Editing a minibinder against a Spongiibacter alginate export protein

The target was an alginate export domain-containing protein from Spongiibacter, or possibly one domain of it. The site was a face of strands and adjoining loops, mixing hydrophobic and polar side chains, and the binder was a helical protein of 84 residues. All structures and binding effects described here were computed, not measured.

Target sequence: MRGVSSSETGDVMKSKLPQLSFLLVSALASTSIYANTSSVFSPDIKRGDTSAEYRASHVPADGSRGVEFSQRVHLQHAFNDTWRLRFINAQSKDAGEDFAFDYSRLELQQQLLESENAGWDTALRYELQLGANGNAPDRFRIAATGKWDFTNGWQFRANLLVGKEFGGNADDETLLEARSQITAPWQGMRVGVEAFNDFNYDSGVIAYNEQDHQIGPILKVKAAGFSITASYLMGASDAADQHNFRLHVSRSIH

Starting binder sequence: MEEEEEKIKTKIFFKIIAEMMKMARAMRNISRSSRRSSRSSSDDESSSSGKKRKHSSDSAREASALFLKLIQKIMQFIIELDEV

Folding the sequences together gives this model.
Amino acid sequence: MRGVSSSETGDVMKSKLPQLSFLLVSALASTSIYANTSSVFSPDIKRGDTSAEYRASHVPADGSRGVEFSQRVHLQHAFNDTWRLRFINAQSKDAGEDFAFDYSRLELQQQLLESENAGWDTALRYELQLGANGNAPDRFRIAATGKWDFTNGWQFRANLLVGKEFGGNADDETLLEARSQITAPWQGMRVGVEAFNDFNYDSGVIAYNEQDHQIGPILKVKAAGFSITASYLMGASDAADQHNFRLHVSRSIH
Amino acid sequence: MEEEEEKIKTKIFFKIIAEMMKMARAMRNISRSSRRSSRSSSDDESSSSGKKRKHSSDSAREASALFLKLIQKIMQFIIELDEV
């Protein structure tokens, strides 16, 4: 089990007013309006697969923040071994508020490399997001994903995402994100650790604790025709949600 | 035989996606007026006690209805695929 995040380096401020920015905008360092419901996604595409997925996230109250729930649904279909399209709709609520729409998104994934034995599988994903007024930005993002299956059943995944926001809710910054996951088989399930690292920037690198870094355990199980993932993300920086409990449930129709 | 089944599934999938994209455009006009960017990991606690705006409640009902319709469309799609 690895316990060290690779995000502990390189905190160089390029902002013209860094000290004031630290004090005044630490609550605004993250532009995320909703809790992290993302996965460290796989490059794999299987022709003819259709699936639906529900994701939920709970960020408990911690004295300075109220409880938040975030949820989303997916519907996706793989047209052949190379191309898969996914639709996403997401909602969230703060404590004492009703659910509101955050965004809808289309994601197109292109399989690049598929190994028949141990080796890298890779893909690119192209994402277009339409945000709800006041809740989320419009966004375009390209993601690269890689997966390595070890002979002992361990699996490593990594994602690198770059993008830009636009529209009235957009921040003026380049999106740069990395994700990683290492899992192993255990008692008929998969267990492991995953990390999510945001390195977004506008004119320079911001301080580590103003960047959103999360890490935590993940459990994957299949039961009654569903694929179920439970995970718990801990904040590894001040800007991150310190506790995020997550459940993803999907069903594939072949 | 399997190629014909895949063509049918693809047509059904695109029909559902088109309907969902129409719902997505409708959702752009539904928003919580009091919730702009208050959610950050360092968080913003401003006025969480004075909630439950009436205008927000009407928008929430419309958003919930659209979300429920989206779930129903996904369920209908799943049923259609099982019948193929």

The binder's first and third helices made most of the starting contacts. Each step edited the incumbent, meaning the best design so far, and was judged against it.

Step 1 put glutamate in place of Arg39 and glycine in place of Glu45, and computed binding stayed about level. Both sat in binder loop positions. Arg39 had rested on target Ile33, while Glu45 had no lasting partner. In the shifted pose neither new residue held a contact, suggesting that these positions contributed little. The incumbent stayed.

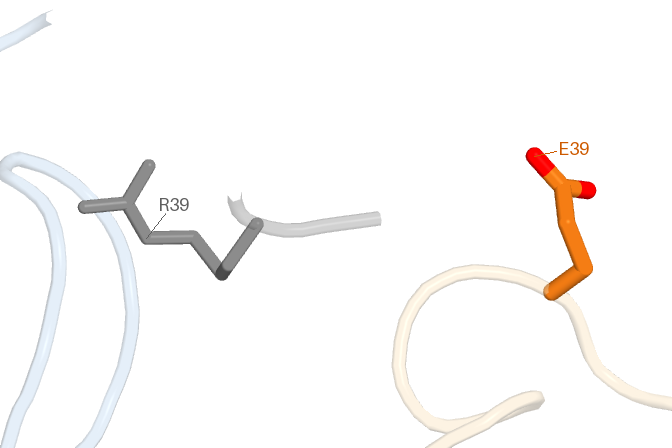
Glutamate in place of Arg39, with the old binder overlaid on the new pose (in close-ups the old side chain is gray, the new one orange and target residues blue, though none is near enough here). These views use one predicted model apiece and draw its polar contacts as dashes; the description keeps to bonds found in a majority of the models.

Step 2 tried asparagine in place of both Arg35 and Arg39, with valine in place of Asp82. It ranked about the same and was not kept. In the second helix, position 35 traded a salt bridge with target Asp94 for a hydrogen bond to target Asn133. Asn39 found no partner, and Val82, like the aspartate, only grazed target Ile253. The pose moved, costing binder Glu6 its bond to target His77 and binder Met20 its contact with target Leu75, so gains and losses may have cancelled.

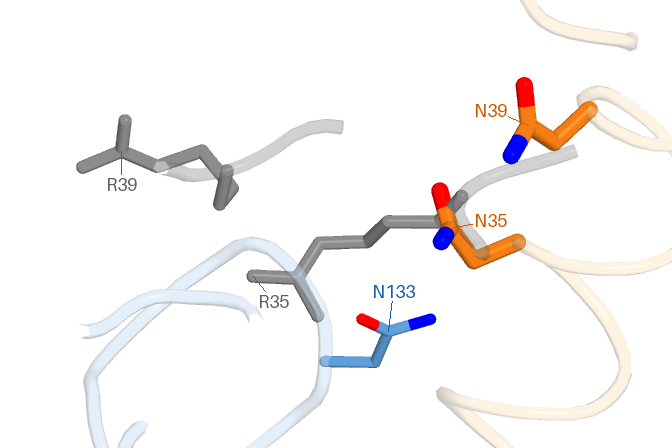
Asparagine in place of Arg35 and Arg39 near target Asn133, with the old binder overlaid on the new pose.

Step 3, phenylalanine in place of both Ala24 and Leu70, gave a predicted loss. Ala24 in the first helix had just reached target Ser104, and Leu70 in the third had lain against target Phe87 and Asn89. No reliable pose emerged. Either ring may have been too bulky, and the incumbent remained.

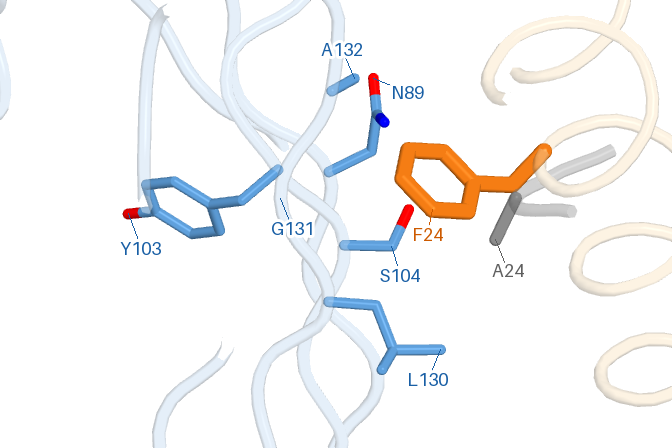
Phenylalanine in place of Ala24, with target Asn89, Ser104 and Leu130.

Step 4 combined tryptophan in place of Phe13, leucine in place of Arg32 and serine in place of Lys52. It ranked worse and was dropped. Phe13 in the first helix had nestled among target Leu75, Gln76, His77, Phe79 and Leu85, while the other two hardly engaged the target. The variant could not be placed with confidence, so a poor fit for the larger ring is only an inference.

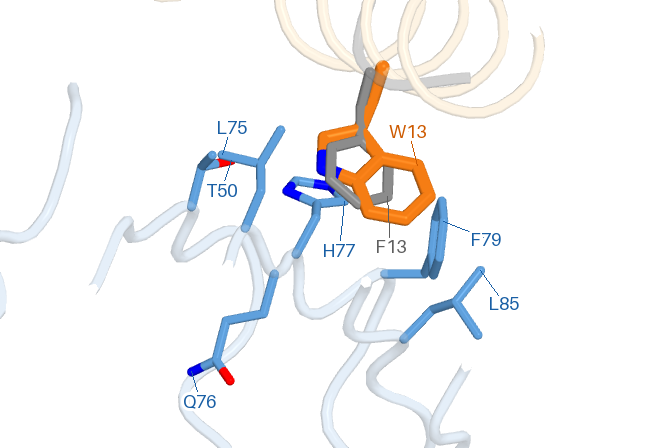
Tryptophan in place of Phe13, with target Leu75, His77, Phe79 and Leu85.

Step 5 put asparagine in place of Arg35 and leucine in place of Arg36, for a predicted gain that made it the incumbent. Asn35 gave up the salt bridge to target Asp94 and hydrogen-bonded to the backbone of target Asn133. Leu36 lost the arginine's faint contact with target Gly134. As the pose shifted, binder Ser31 and Ala60 settled on target Ala132 and Ala100, and binder Ser64 bonded to the backbone of target Phe99. Asn35 had brought no net gain with different companions in step 2, so it cannot take sole credit.

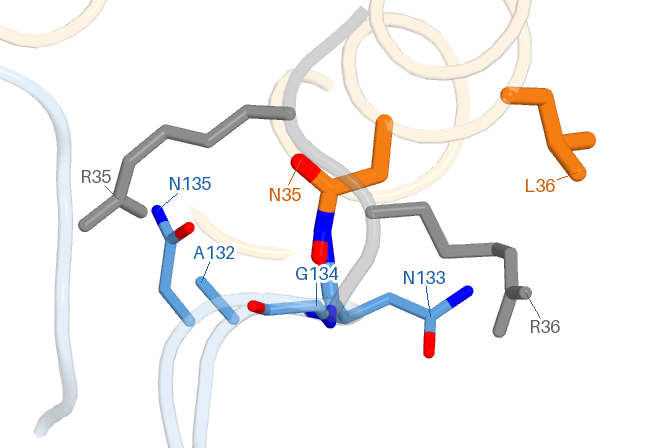
Asparagine in place of Arg35 and leucine in place of Arg36 beside target Ala132 to Asn135, with the old binder overlaid on the new pose.

In step 6, with histidine in place of Ala60, computed binding went down. This third-helix alanine had sat against target Ala100, and the variant had no dependable pose. As the only edit, histidine was responsible, probably because its ring needed more room than the methyl group. Ala60 was retained.

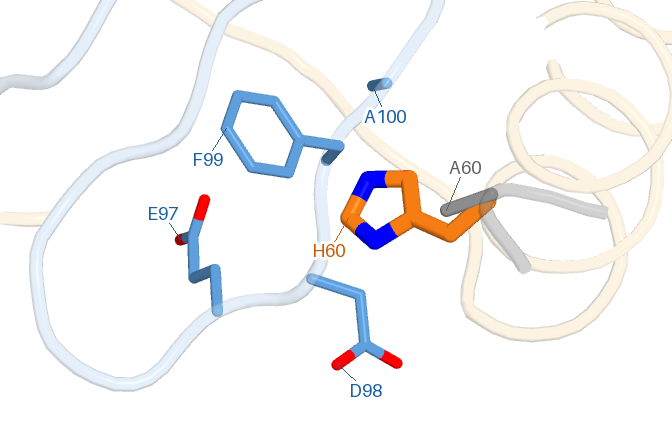
Histidine in place of Ala60, with target Glu97 to Ala100.

Step 7 introduced glutamine in place of Glu6 and leucine in place of Met20, both in the first helix. The pair was expected to enhance affinity and was carried forward. Position 6 exchanged its hydrogen bond to target His77 for glancing contact with target Arg47 and Gly48. Leu20 covered target Leu75 and Phe87, as methionine had. A less flexible hydrophobic side chain may have helped, but the contacts do not explain the gain.

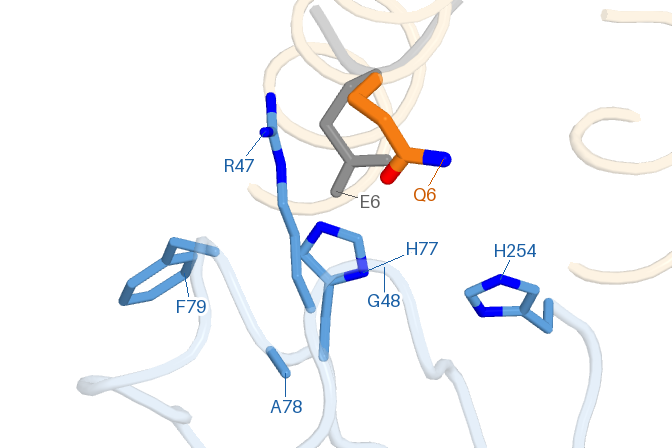
Glutamine in place of Glu6, with target Arg47, Gly48 and His77.

Step 8 used lysine in place of Gln6 and tyrosine in place of both Phe14 and Leu70. The predicted loss was large, and the incumbent stood. With no trustworthy pose, each edit remained suspect. Lysine could have brought positive charge near target Arg47, Tyr14 added a hydroxyl where phenylalanine had met target Phe79, and Tyr70 again put a ring where leucine had fitted against target Phe87 and Asn89.

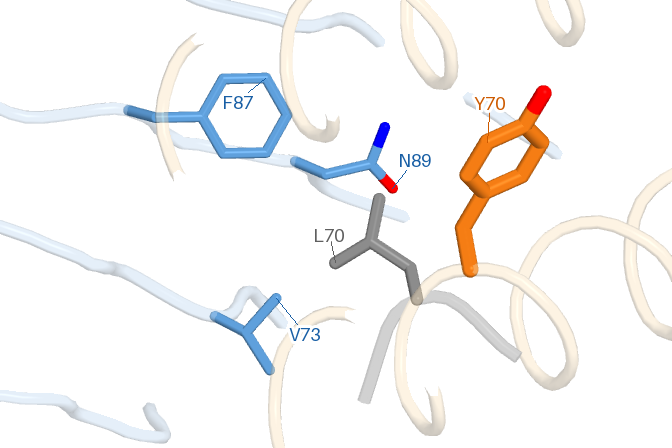
Tyrosine in place of Leu70, overlaid on the earlier pose, with target Val73, Phe87 and Asn89.

Step 9 placed tyrosine in place of Gln6, serine in place of Thr10 and threonine in place of Met27. It ranked far worse and was discarded. Tyr6 leaned more fully on target Arg47 and Gly48, and Ser10 kept the bond to target His77 while packing against target Phe79 instead. The shorter Thr27 held target Phe101 but no longer reached target Asn89. The pose slid, adding some contacts but breaking those that binder Ser31 and Ser64 had gained in step 5, along with that of binder Phe67 to target Gln71. Those losses may have outweighed the additions.

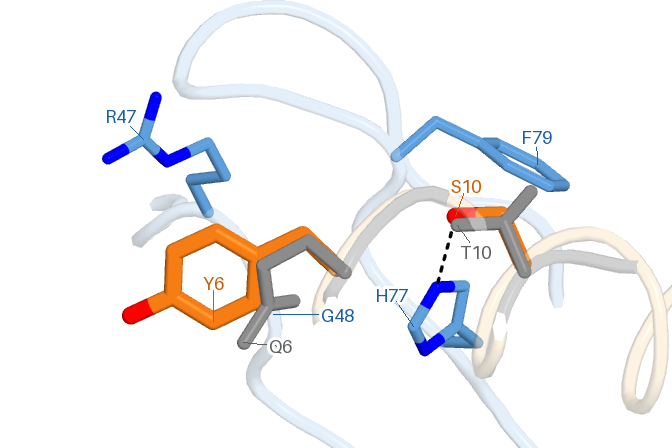
Tyrosine in place of Gln6 and serine in place of Thr10, with target Arg47, Gly48, His77 and Phe79.

Step 10, lysine in place of Ser57 and glutamate in place of Asp82, was predicted to boost binding and became the incumbent. Both lay in the third helix. Lys57 only brushed target Asp98, as serine had. Glu82, one carbon longer than aspartate, formed a salt bridge with target Arg251 and rested on target Ile253. That extra reach is the likelier explanation, though neither edit was tested alone.

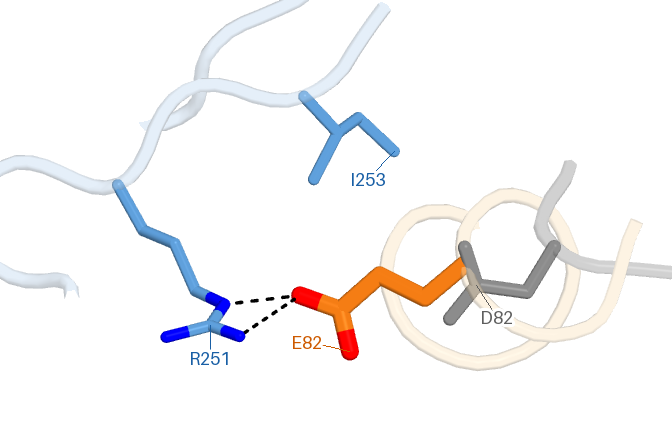
Glutamate in place of Asp82, with target Arg251 and Ile253.

With valine in place of both Lys9 and Ile74 in step 11, computed binding fell sharply, and neither edit was kept. Val9 sat closer against target His77 and His254 than lysine had, and binder Glu5 gained a bond to the latter. In the third helix, however, Val74 lost isoleucine's hold on target Val73 and Leu75. The pose shifted, and binder Ala24, Asn35 and Phe67 also lost contacts. Shortening a central hydrophobic side chain plausibly loosened the interface.

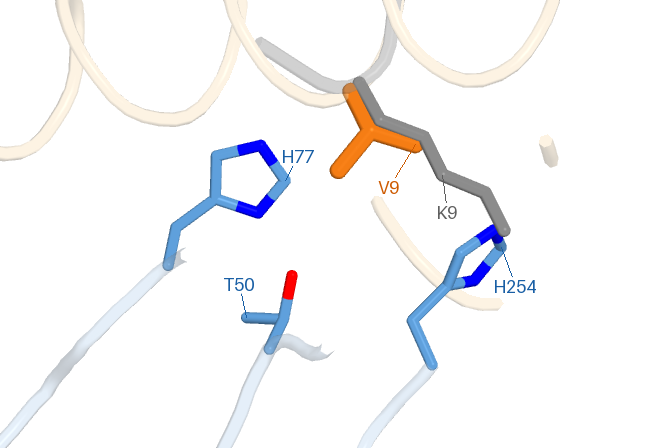
Valine in place of Lys9, with target Thr50, His77 and His254.

Step 12 paired lysine in place of Gln6 with aspartate in place of Ala24. It was expected to reduce affinity greatly and was set aside, with no convincing pose. Ala24 had by then been lying against target Phe87, where a partly buried charge would be costly. Lysine near target Arg47 was again a possible culprit too.

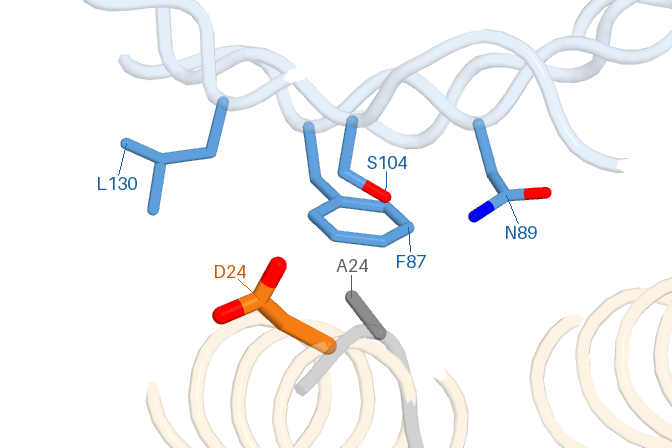
Aspartate in place of Ala24, overlaid on the earlier pose, with target Phe87, Asn89, Ser104 and Leu130.

Step 13 put lysine in place of Phe13 and glutamate in place of Arg53, for a large predicted loss. The first edit swapped the ring on target Leu75, Gln76, His77 and Leu85 for a charged chain. The second reversed a third-helix charge that had paired with target Asp94, in a residue also bonded to target Ser92. Either could explain why no credible pose was found, and the incumbent held.

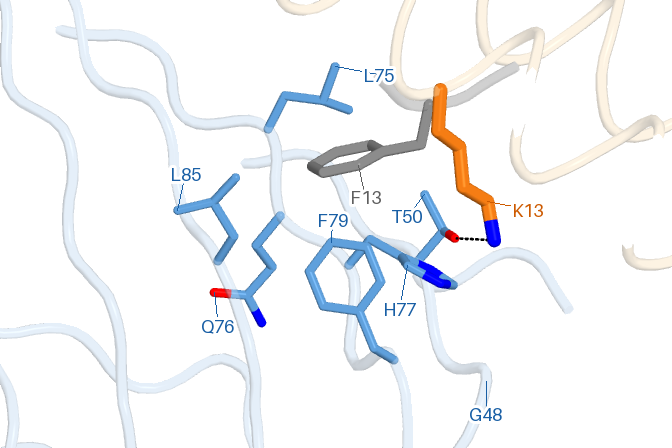
Lysine in place of Phe13, with target Leu75, His77, Phe79 and Leu85.

Step 14 brought arginine in place of Met21, proline in place of Lys51 and methionine in place of Lys54. It ranked far worse and was abandoned, its placement uncertain. Met21 had covered target Phe87 and Leu106, a greasy patch unlikely to welcome arginine. The lysines had contributed little contact, although proline could have disturbed the third helix.

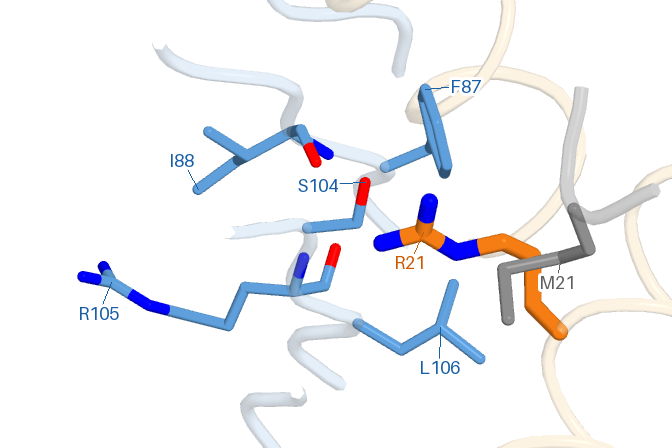
Arginine in place of Met21, overlaid on the earlier pose, with target Phe87, Ser104 and Leu106.

In step 15, with methionine in place of Ile78, computed binding went up, giving a new incumbent. From the third helix, isoleucine had reached only target Ala52, whereas methionine spread over target Thr50, Ser51, Ala52 and Ile253. Binder Leu20 also regained contact with target Leu75. This edit stood alone, and its longer, unbranched chain probably followed the strand surface better.

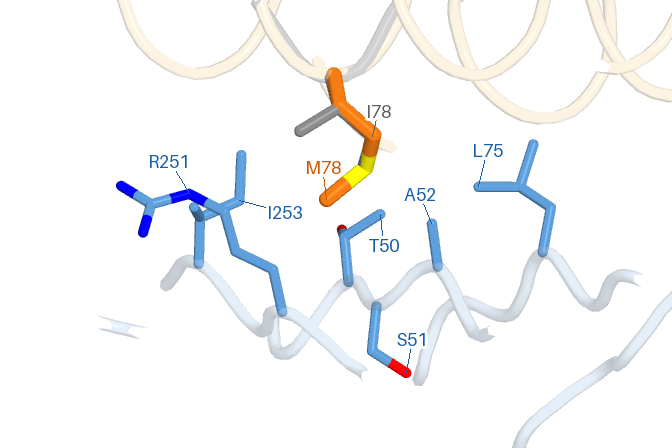
Methionine in place of Ile78, with target Thr50, Ser51, Ala52 and Ile253.

Step 16 tried tyrosine in place of Leu81 and lysine in place of Glu82. Predicted binding was essentially unchanged, so the incumbent stayed. Leucine had simply rested on target Thr50, while Tyr81 hydrogen-bonded to target Thr50, His77 and the Gly48 backbone. Lys82 replaced the salt bridge to target Arg251 with a like charge. Elsewhere, binder Gln6 gained bonds to target His77 and Ala78, and binder Leu20 slipped off target Leu75. The new bonds may have offset the repulsion.

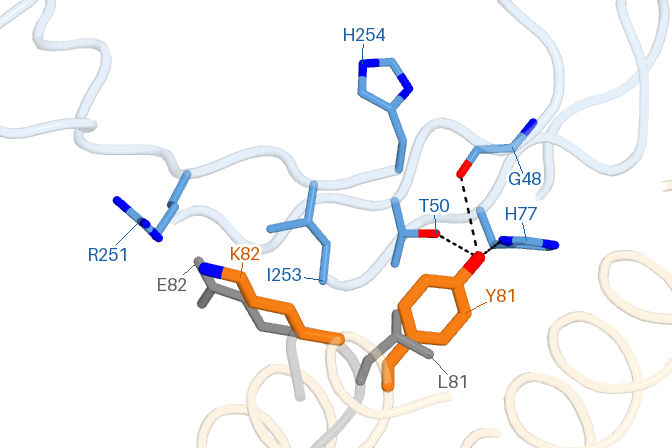
Tyrosine in place of Leu81 and lysine in place of Glu82, with target Gly48, Thr50, His77 and Arg251.

Step 17 combined aspartate in place of Thr10, serine in place of Ala24 and asparagine in place of Ala63. It ranked better and was adopted. Asp10 preserved the bond to target His77 and the contact with target Phe79. Ser24 traded packing on target Phe87 for a hydrogen bond to target Asn89, and Asn63 bonded to target Gln91 through its side chain where alanine had used its backbone. Binder Gln6 engaged target Arg47, His77 and Ala78, while binder Met27 and Ser31 lost contacts with target Asn89 and Asn133. Better pairing of polar groups may explain the gain, but no edit was isolated.

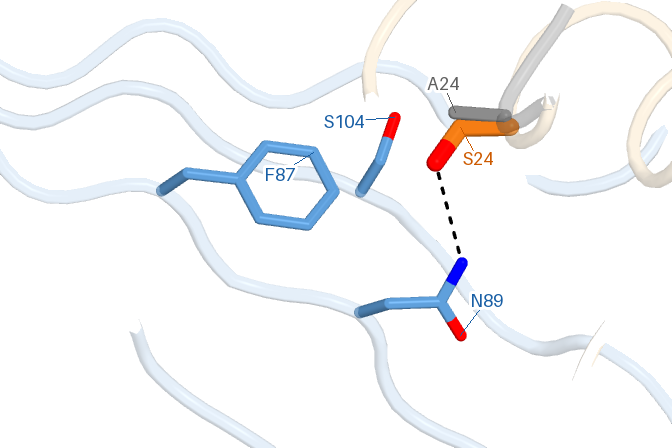
Serine in place of Ala24, with target Phe87, Asn89 and Ser104.

That design was the overall best, ranking far better than the start with a confidently predicted interface. Its edits were Gln6, Asp10, Leu20, Ser24, Asn35, Leu36, Lys57, Asn63, Met78 and Glu82.

Final binder sequence: MEEEEQKIKDKIFFKIIAELMKMSRAMRNISRSSNLSSRSSSDDESSSSGKKRKHSKDSARENSALFLKLIQKIMQFMIELEEV

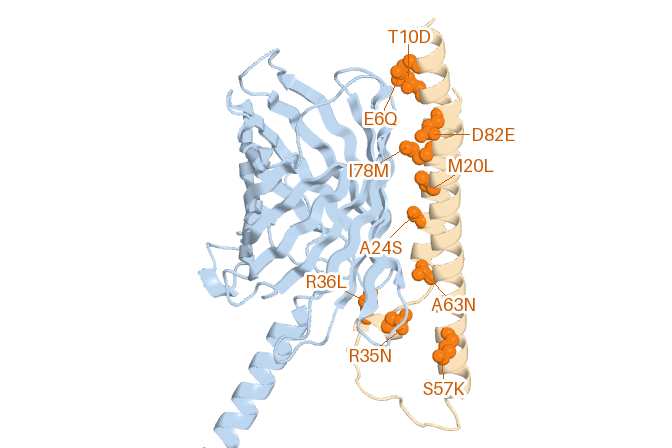
The whole final complex, target pale blue and binder pale orange, with side chains that differ from the start as orange spheres.

The predictions favored a hydrophobic core on the target's strands. Binder Phe13 and Phe14 lay by target Phe79, and binder Ile17, Leu20, Met21 and Leu70 gathered on target Phe87. Binder Phe67, Ile71, Ile74 and Phe77 covered target Val73 and Leu75. The clearest single gain was a long, flexible methionine at binder position 78, reaching target Thr50 through Ala52 and Ile253.

Around that core, the favored designs matched polar partners: binder Gln6 and Asp10 to target His77, a small neutral Ser24 to target Asn89, Asn63 to target Gln91, and Glu82 to target Arg251. Binder Arg28 paired with target Asp138 at both start and finish.

The predictions disfavored histidine at binder position 60, where alanine fitted. Less certainly, since these edits came in groups, they argued against charges at binder positions 13, 21 and 24, larger rings at 13, rings at 24 and 70, lysine or tyrosine at 6, and shorter side chains at 27 and 74.